# Reshaping a nanobody against ribosomal protein uS4

The surface covered by this nanobody combined helices rich in lysine and arginine with a largely hydrophobic loop. It belonged to small ribosomal subunit protein uS4 from unclassified Candidatus Peregrinibacteria.

Target sequence: MGRYTGPICRLCRREGVQLCNKHKCASVKRNFPPGMHGKDTHGKKSDYNKQLREKQKARRIFGISEKQMQKYYDKATASKEESGAQLVRQMEYRFDNIVFRSGIATTRRQARQFVAHGLLSLNGKRINVPSVQLKEGDTFEVRAKNKSMPLFVGFDKRKFITPKWLSLDAAQLSGKVIGKAEKEDLEPFIVPEMIIEFYSR

Starting nanobody: EVQLVESGGGLVQPGGSLRLSCAASDYTGRFYSMGWYRQAPGKGREFVAAISSGGSTNYADSVKGRFTISRDNSKNTVYLQMNSLRAEDTAVYYCAALDDGGDVRYYWGQGTQVTVSS

This is the structural model for those sequences.
């Protein structure tokens, strides 16, 4: 069997599980990897595949490249703190993610667009780089000329949950990093230990 | 429109058990992950537990060893078995699901009340 060149369903079949959200995905009917005799390698590849899937999931959640994930892994393992939590912190502290976590944007894609289009300031300065990492004490704000945009009308009436390490002034569309993102504050749908294991191979 | 519906909440004495369920409606695929959050009165919403489509689990430290998350991928249903309940477990419990249908999205249920009181 050749290299993977097909759509998501071929990837789902290779991994032996449904990774796509499609109804009637081919992997549901045929649970064997392409180019292999099905389950005879499943146990060994199952551990590797779980680790790979967790890494790919984290990249999709945060909207980051493999190169960025590798960089965040390297920084996390160089830290004296627990590597799994520190890996997720590298991604949580991104400007685009903080705009999402604050509730100013409803999705991370929207948050990235808000930052890239220069709609926000960071510490009083227009910053349009989504990957800039914020630290405790940093402040961010929708720039004054942009506060009346339809995107932000009625923001103070929206219900959302701001994590403990951020503060938000809904009336001013401004926020601040007020603490460290502790382990319990980090993205719960990621098992970072599996990502650490994937890269330590 | 995807709807997450929680059930199984109620009043229970300390040390007791409850099993929460959450089912998705109007969704024909498989969620990337499903999980539970909770919100006590006057507090922020906190993470409780999550499970991936592949079965990998994650728990808040405050519930490890007492709570068990499981899922039925064929029904897009997630369960939370809560044992050894304590007064501090009193909260509204929200089901959450992570979709990968293009733009990564979070879905939230309406919540179910769990009250632990002696």
């Amino acid at each position: 069997m050749g290299r993977y060149t097909g759509p998501i369903c071929r990837l789902c079949r290779r991994e032996g599980v449904q990774l796509c959200n499609k109804h009637k995905c081919a992997s549901v009917k045929r649970n064997f990897p392409p180019g292999m005799h099905g389950k005879d390698t499943h146990g060994k590849k199952s551990d590797y595949n779980k680790q790979l899937r967790e890494k790919q999931k984290a990249r999709r959640i945060f909207g980051i490249s493999e190169k960025q994930m590798q960089k965040y892994y390297d920084k996390a393992t160089a830290s004296k703190e627990e590597s799994g939590a520190q890996l997720v912190r590298q991604m949580e502290y991104r400007f685009d993610n903080i705009v999402f976590r604050s509730g100013i944007a409803t999705t991370r894609r929207q948050a990235r667009q808000f930052v890239a289009h220069g709609l926000l300031s960071l510490n009083g300065k227009r910053i349009n780089v989504p990957s800039v990492q914020l630290k405790e004490g940093d402040t961010f704000e929708v720039r004054a000329k942009n506060k009346s945009m339809p995107l932000f009308v009625g923001f103070d009436k929206r219900k959302f949950i701001t994590p403990k390490w951020l503060s938000l002034d809904a009336a001013q569309l401004s926020g601040k990093v007020i603490g460290k993102a502790e382990k319990e504050d980090l993205e719960p749908f990621i098992v970072p230990e599996m990502i650490i294991e994937f890269y330590s191979r | 429109e995807v709807q997450l519906v929680e059930s199984g909440g109620g009043l229970v004495q300390p040390g007791g058990s409850l099993r929460l369920s959450c089912a998705a409606s109007d969704y024909t695929g498989r969620f990337y992950s499903m999980g539970w959050y909770r919100q006590a009165p006057g507090k922020g919403r906190e993470f409780v537990a999550a499970i991936s489509s592949g079965g990998s689990t994650n728990y808040a430290d405050s519930v490890k060893g007492r709570f068990t998350i499981s899922r039925d991928n064929s029904k897009n249903t997630v369960y939370l078995q809560m044992n050894s309940l304590r007064a501090e477990d009193t909260a509204v419990y929200y089901c959450a699901a992570l979709d990968d249908g293009g733009d990564v999205r979070y879905y939230w249920g309406q919540g179910t009340q769990v009250t632990v009181s002696s």

Numbering is sequential along each chain and follows no antibody scheme. Every structure and verdict here came from computation, with nothing measured in a laboratory.

At the start, the nanobody's three binding loops, CDR1, CDR2 and CDR3, all met target Phe189, while its framework rested against target Pro188 and Ile161. Each mutant was built on the current lead, the best design up to that point, and compared with it.

## 1. p.Ser52Val

For p.Ser52Val in CDR2, the predicted effect on binding was favorable. Serine had only grazed target Lys57, whereas valine packed against target Phe189 and Val191. A branched, nonpolar side chain probably suited that hydrophobic loop, outweighing the lost contact between binder Tyr32 and target Lys57. This mutant became the current lead.

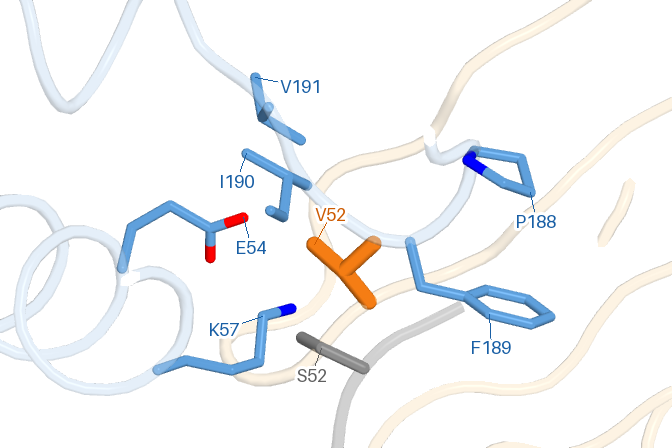
The p.Ser52Val site, with the old side chain in gray, the new one in orange, and target residues including Lys57, Phe189 and Val191 in blue. The close-ups each come from a single predicted structure, whose polar contacts are dashed; the text goes by what most predictions agree on, which may be fewer bonds.

## 2. p.Gly54Tyr and p.Tyr106Trp

Pairing p.Gly54Tyr in CDR2 with p.Tyr106Trp in CDR3 was predicted to be strongly destabilizing for binding. Binder Gly54 had merely brushed target Lys50, but Tyr106 had nestled against target Phe100, Glu187 and Phe189 and hydrogen-bonded to Arg108 and Glu187. Tryptophan is bulkier and lacks the hydroxyl, so it may have fitted poorly. With no reliable pose and two substitutions, the cause remained uncertain, and both were discarded.

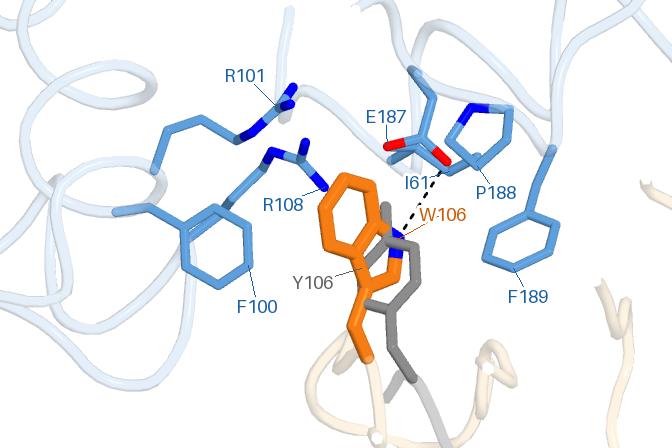
The p.Tyr106Trp site with target Phe100, Arg108, Glu187 and Phe189.

## 3. p.Ser53Phe

According to the model, p.Ser53Phe in CDR2 greatly decreased binding. The serine had lightly touched target Glu54 and Lys57. A large nonpolar ring may have been unwelcome beside those charges, although the mutant could not be placed reliably enough to tell. Serine stayed.

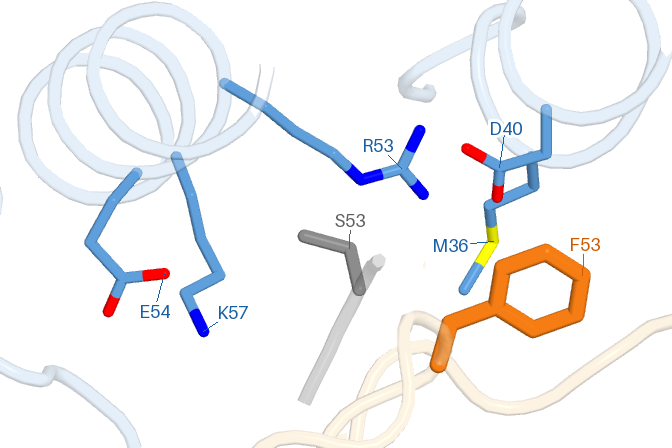
The p.Ser53Phe site with target Arg53, Glu54 and Lys57.

## 4. p.Gly54Glu and p.Asn58Lys

Against the current lead, the CDR2 mutant carrying p.Gly54Glu and p.Asn58Lys won on predicted affinity. In that lead, binder Asn58 had only skimmed target Pro188. Lysine packed against it and hydrogen-bonded to the backbone of target Pro188 and Ile190, plausibly thanks to its longer reach. Binder Glu54, like the glycine, hardly met target Lys50.

The pose shifted, and binder Val52 gained a backbone hydrogen bond to target Lys57 and contact with Ile190. This mutant alone could not separate the substitutions, and both were carried forward.

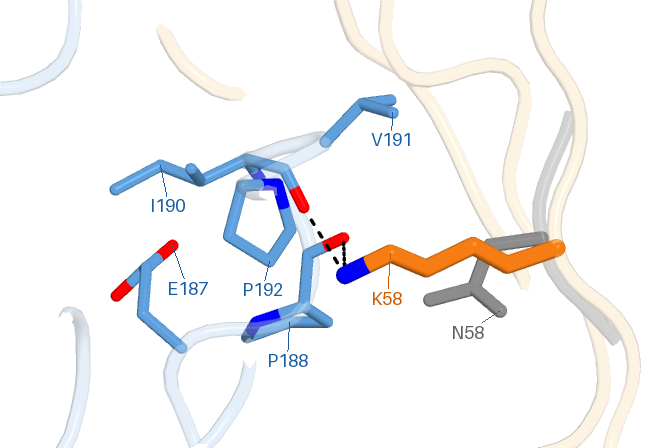
The p.Asn58Lys site with target Pro188, Ile190 and Val191.

## 5. p.Ile51Lys

With p.Ile51Lys in CDR2, predicted binding moved downward. Isoleucine had made marginal contact with target Phe189, and lysine found no steady partner. Those contacts explained little, though a charge here may have disturbed the nanobody's own packing. Isoleucine was retained.

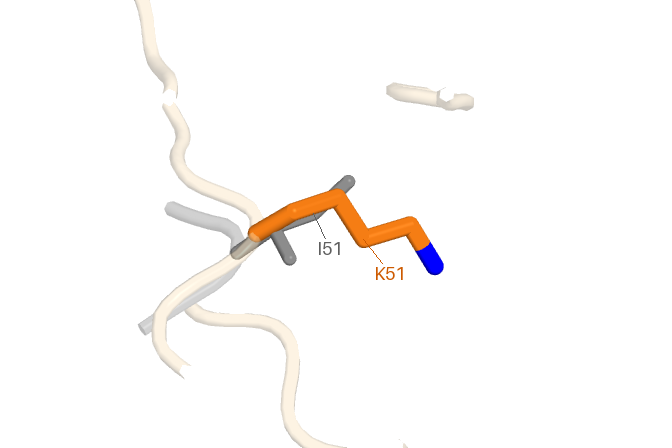
The p.Ile51Lys site, with no target residue near enough to be drawn.

## 6. p.Ser33Asp

The CDR1 substitution p.Ser33Asp gave a binder predicted to be tighter than the current lead. Serine's hydrogen bond to target Lys57 became a salt bridge, while packing against target Phe189 persisted. A short acid apparently complemented the lysine without crowding the ring.

As the pose adjusted, binder Ser53 gained hydrogen bonds to target Glu54 and Lys57, and binder Glu54 settled against target Lys50. Binder Val52 lost its backbone hydrogen bond to target Lys57. The mutant became the current lead.

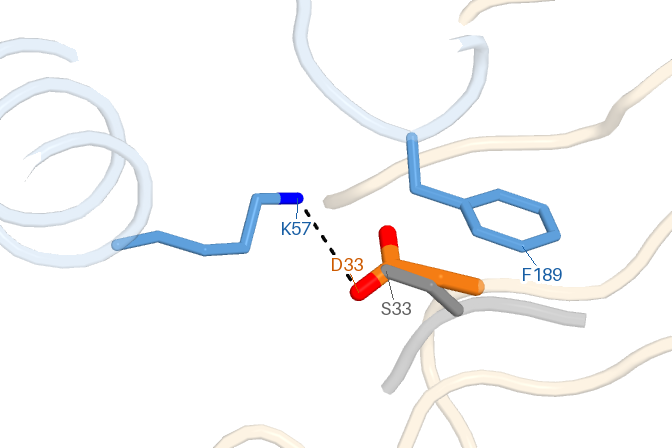
The p.Ser33Asp site with target Lys57 and Phe189.

## 7. p.Asp103Gln and p.Tyr106Leu

For p.Asp103Gln with p.Tyr106Leu, both in CDR3, the computed binding verdict was highly unfavorable. Neutral glutamine gave up aspartate's salt bridge to target Arg109. In a shifted pose, leucine still met target Phe189 but lost tyrosine's contacts with Phe100, Arg108 and Glu187. Either loss could have mattered, and neither substitution was kept.

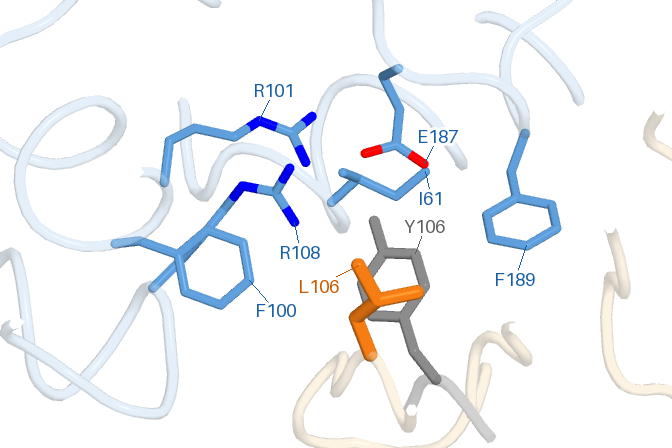
The p.Tyr106Leu site with target Phe100, Arg108, Glu187 and Phe189.

## 8. p.Ser56Arg and p.Gly101Phe

Combining p.Ser56Arg in CDR2 with p.Gly101Phe in CDR3 was neutral for predicted binding. The old residues had scarcely reached target Val191 and Arg60, respectively. The pose moved, with arginine lying against target Val191 and phenylalanine against target Ile8, Leu11 and Cys20. The added contact brought no clear benefit, so the current lead stood.

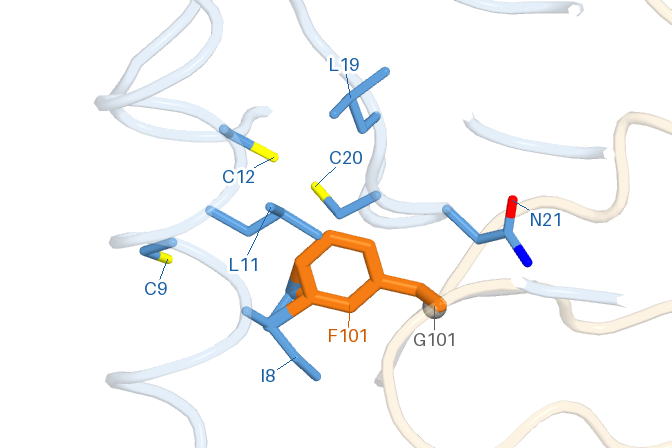
The p.Gly101Phe site with target Ile8, Leu11 and Cys20, the old binder laid onto the new pose.

## 9. p.Lys58Asn

In the model, the reversion p.Lys58Asn decreased binding. Asparagine only grazed target Pro188, losing lysine's hydrogen bonds to the target backbone. The pose shifted, binder Ser53 lost its bonds to target Glu54 and Lys57, and binder Glu54 left target Lys50. This single substitution showed that Lys58 contributed on its own, perhaps by holding CDR2 in place. Lysine stayed.

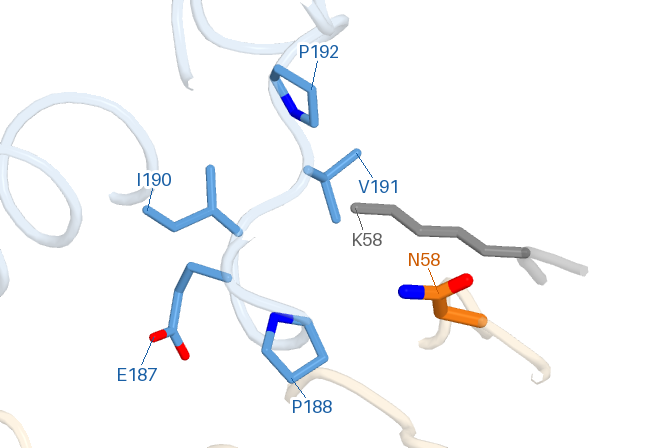
The p.Lys58Asn site with target Pro188, Ile190 and Val191.

## 10. p.Glu54Val

The CDR2 mutant p.Glu54Val tied with the current lead on predicted affinity. Valine leaned against target Lys50 just as glutamate had, suggesting that a negative charge was dispensable here. The binder kept Glu54.

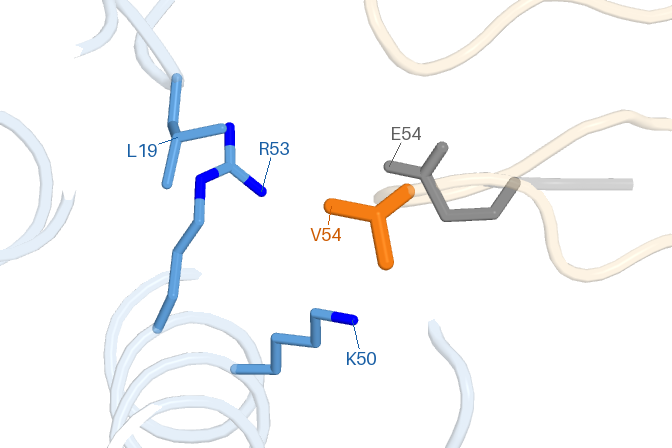
The binder's p.Glu54Val site with target Leu19, Lys50 and Arg53.

## 11. p.Leu98Tyr and p.Gly101Ala

With p.Leu98Tyr and p.Gly101Ala in CDR3, predicted binding fell sharply. Tyrosine preserved leucine's contacts with target Ile61 and Phe189 and added Lys57, while alanine lost glycine's faint touch on target Arg60. In the altered pose, binder Ala50 left target Phe189, and binder Asp100 lost its packing with target Lys57 and its backbone hydrogen bond to Arg60. The larger ring may have crowded the interface, but its effect was not isolated. Both substitutions were dropped.

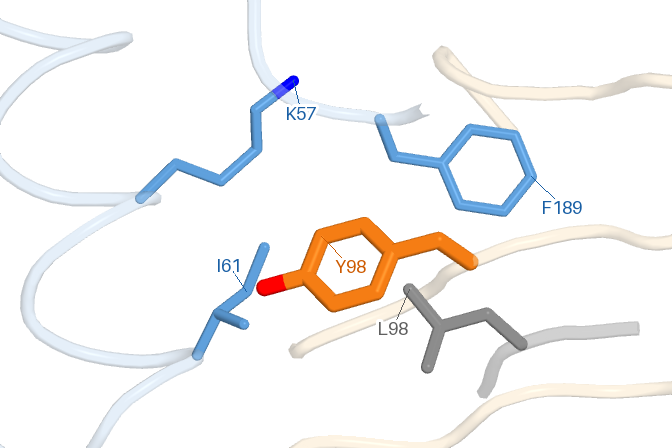
The p.Leu98Tyr site with target Lys57, Ile61 and Phe189.

## 12. p.Leu98Glu and p.Gly102Trp

Together, p.Leu98Glu and p.Gly102Trp in CDR3 gave a binder expected to be far looser than the current lead. No dependable pose emerged. Glutamate would have put a charge where leucine met the nonpolar target residues Ile61 and Phe189. Binder Gly102 had no stable target contact, but tryptophan could have distorted the loop. Neither was carried forward.

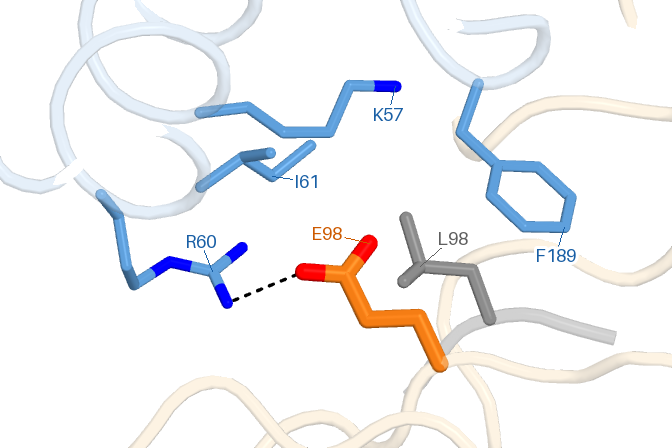
The p.Leu98Glu site with target Lys57, Arg60, Ile61 and Phe189.

## 13. p.Asp100Tyr

For p.Asp100Tyr in CDR3, the predicted binding verdict was neutral. Aspartate's salt bridge and backbone hydrogen bond to target Arg60 disappeared as the pose moved. Tyrosine kept contact with target Lys57 and reached Leu19 and Asn21, while binder Arg30 formed a backbone-to-backbone hydrogen bond with that asparagine. Gains seemed to offset losses, and aspartate remained.

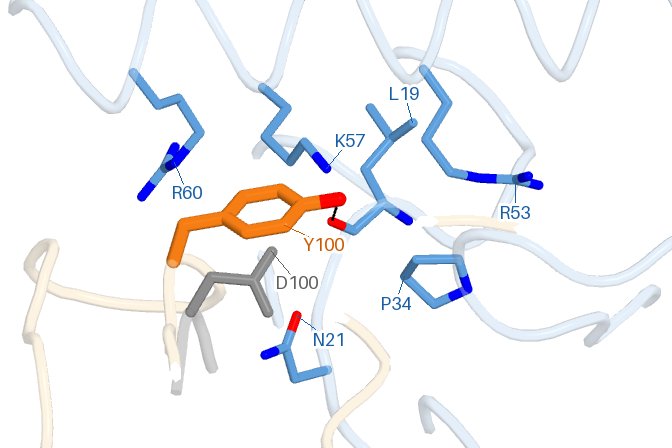
The p.Asp100Tyr site with target Leu19, Asn21, Lys57 and Arg60.

## 14. p.Tyr106Glu

On its own, p.Tyr106Glu was computed to be severely destabilizing for binding. Tyrosine's packing and hydrogen bonds vanished, and the new acid sat near target Glu187, where repulsion was likely. Binder Tyr32 gained contact with target Asn21, but binder Glu54 and Asp100 parted from target Lys50 and Lys57, respectively. Tyrosine stayed, its ring and hydroxyl apparently well matched to this partly aromatic, partly charged site.

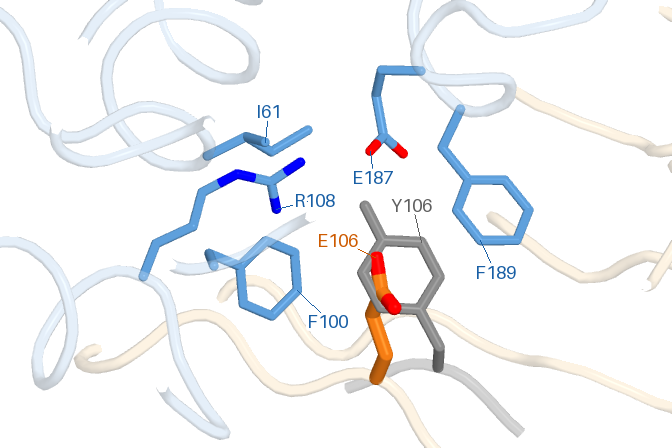
The p.Tyr106Glu site with target Phe100, Arg108, Glu187 and Phe189.

## 15. p.Leu98His

The model indicated that p.Leu98His greatly decreased binding. Histidine retained leucine's contacts with target Ile61 and Phe189 and added Lys57, while binder Asp100 lost its backbone hydrogen bond to target Arg60. These changes hardly explained so large a drop. Histidine, tyrosine and glutamate are all more polar than leucine, which suggested that this position needed a nonpolar side chain. Leucine was kept.

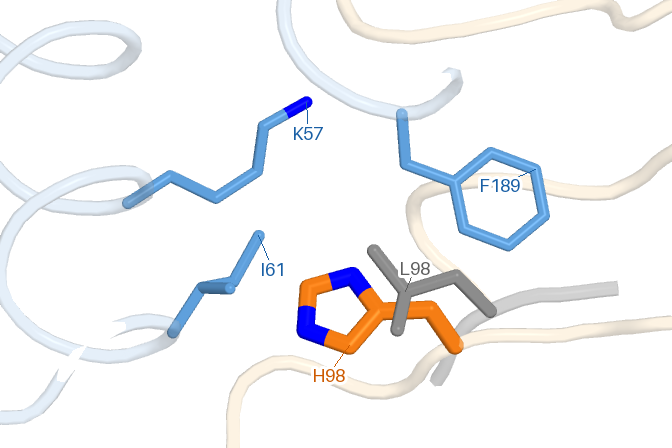
The p.Leu98His site with target Lys57, Ile61 and Phe189.

## 16. p.Val104Phe

Against the current lead, the CDR3 mutant p.Val104Phe lost heavily on predicted affinity. Phenylalanine met target Arg60 and Ile61, as valine had, and extended to Lys57. The pose shifted, and binder Asp100 lost its contacts with target Lys57 and Arg60, including the salt bridge. The ring probably displaced that aspartate without adequate compensation, and valine remained.

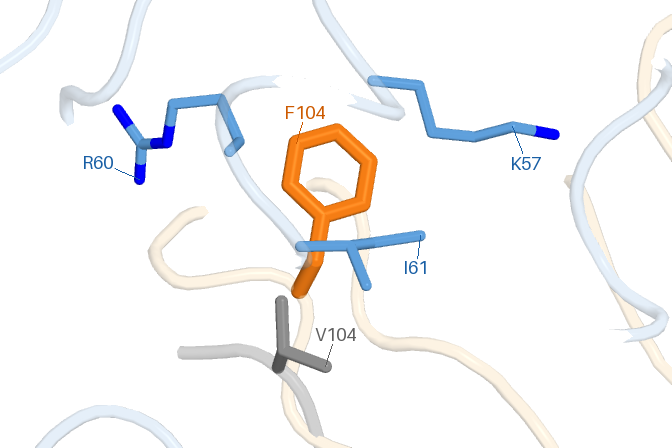
The p.Val104Phe site with target Lys57, Arg60 and Ile61.

## The resulting design

The best design was mutant 6, carrying p.Ser33Asp, p.Ser52Val, p.Gly54Glu and p.Asn58Lys. Its predicted binding was far better than the starting nanobody's, and its interface was modelled with confidence.

Final nanobody: EVQLVESGGGLVQPGGSLRLSCAASDYTGRFYDMGWYRQAPGKGREFVAAIVSEGSTKYADSVKGRFTISRDNSKNTVYLQMNSLRAEDTAVYYCAALDDGGDVRYYWGQGTQVTVSS

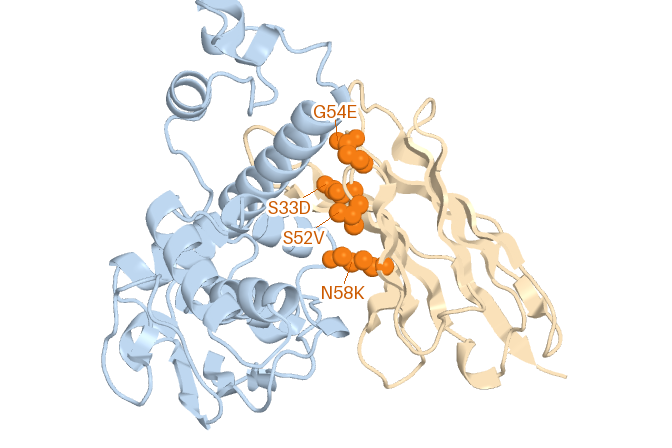
The whole final complex, with the target in pale blue, the binder in pale orange, and side chains that differ from the start as orange spheres.

## What this target wanted from a binder

Along the target's hydrophobic loop, the predictions favored a compact nonpolar side chain at binder position 52 and a long hydrogen-bond donor, lysine, at 58. Facing target Lys57, they favored a short acid at binder position 33 and a small polar residue at 53.

In CDR3, they favored keeping aliphatic Leu98 and Val104 against target Ile61, and Tyr106 for both packing and hydrogen bonding. Binder Asp100 and Asp103 paired with target Arg60 and Arg109, although tyrosine could replace the former and the latter was never changed alone. Binder position 54 accepted valine, and 56 and 101 tolerated a joint enlargement, all without clear gain.

The predictions argued against bulky rings at binder positions 53 and 104, polar residues at 98, lysine at 51 and an acid at 106. Overall, they favored matching the size and chemistry of each site over simply touching more of the target.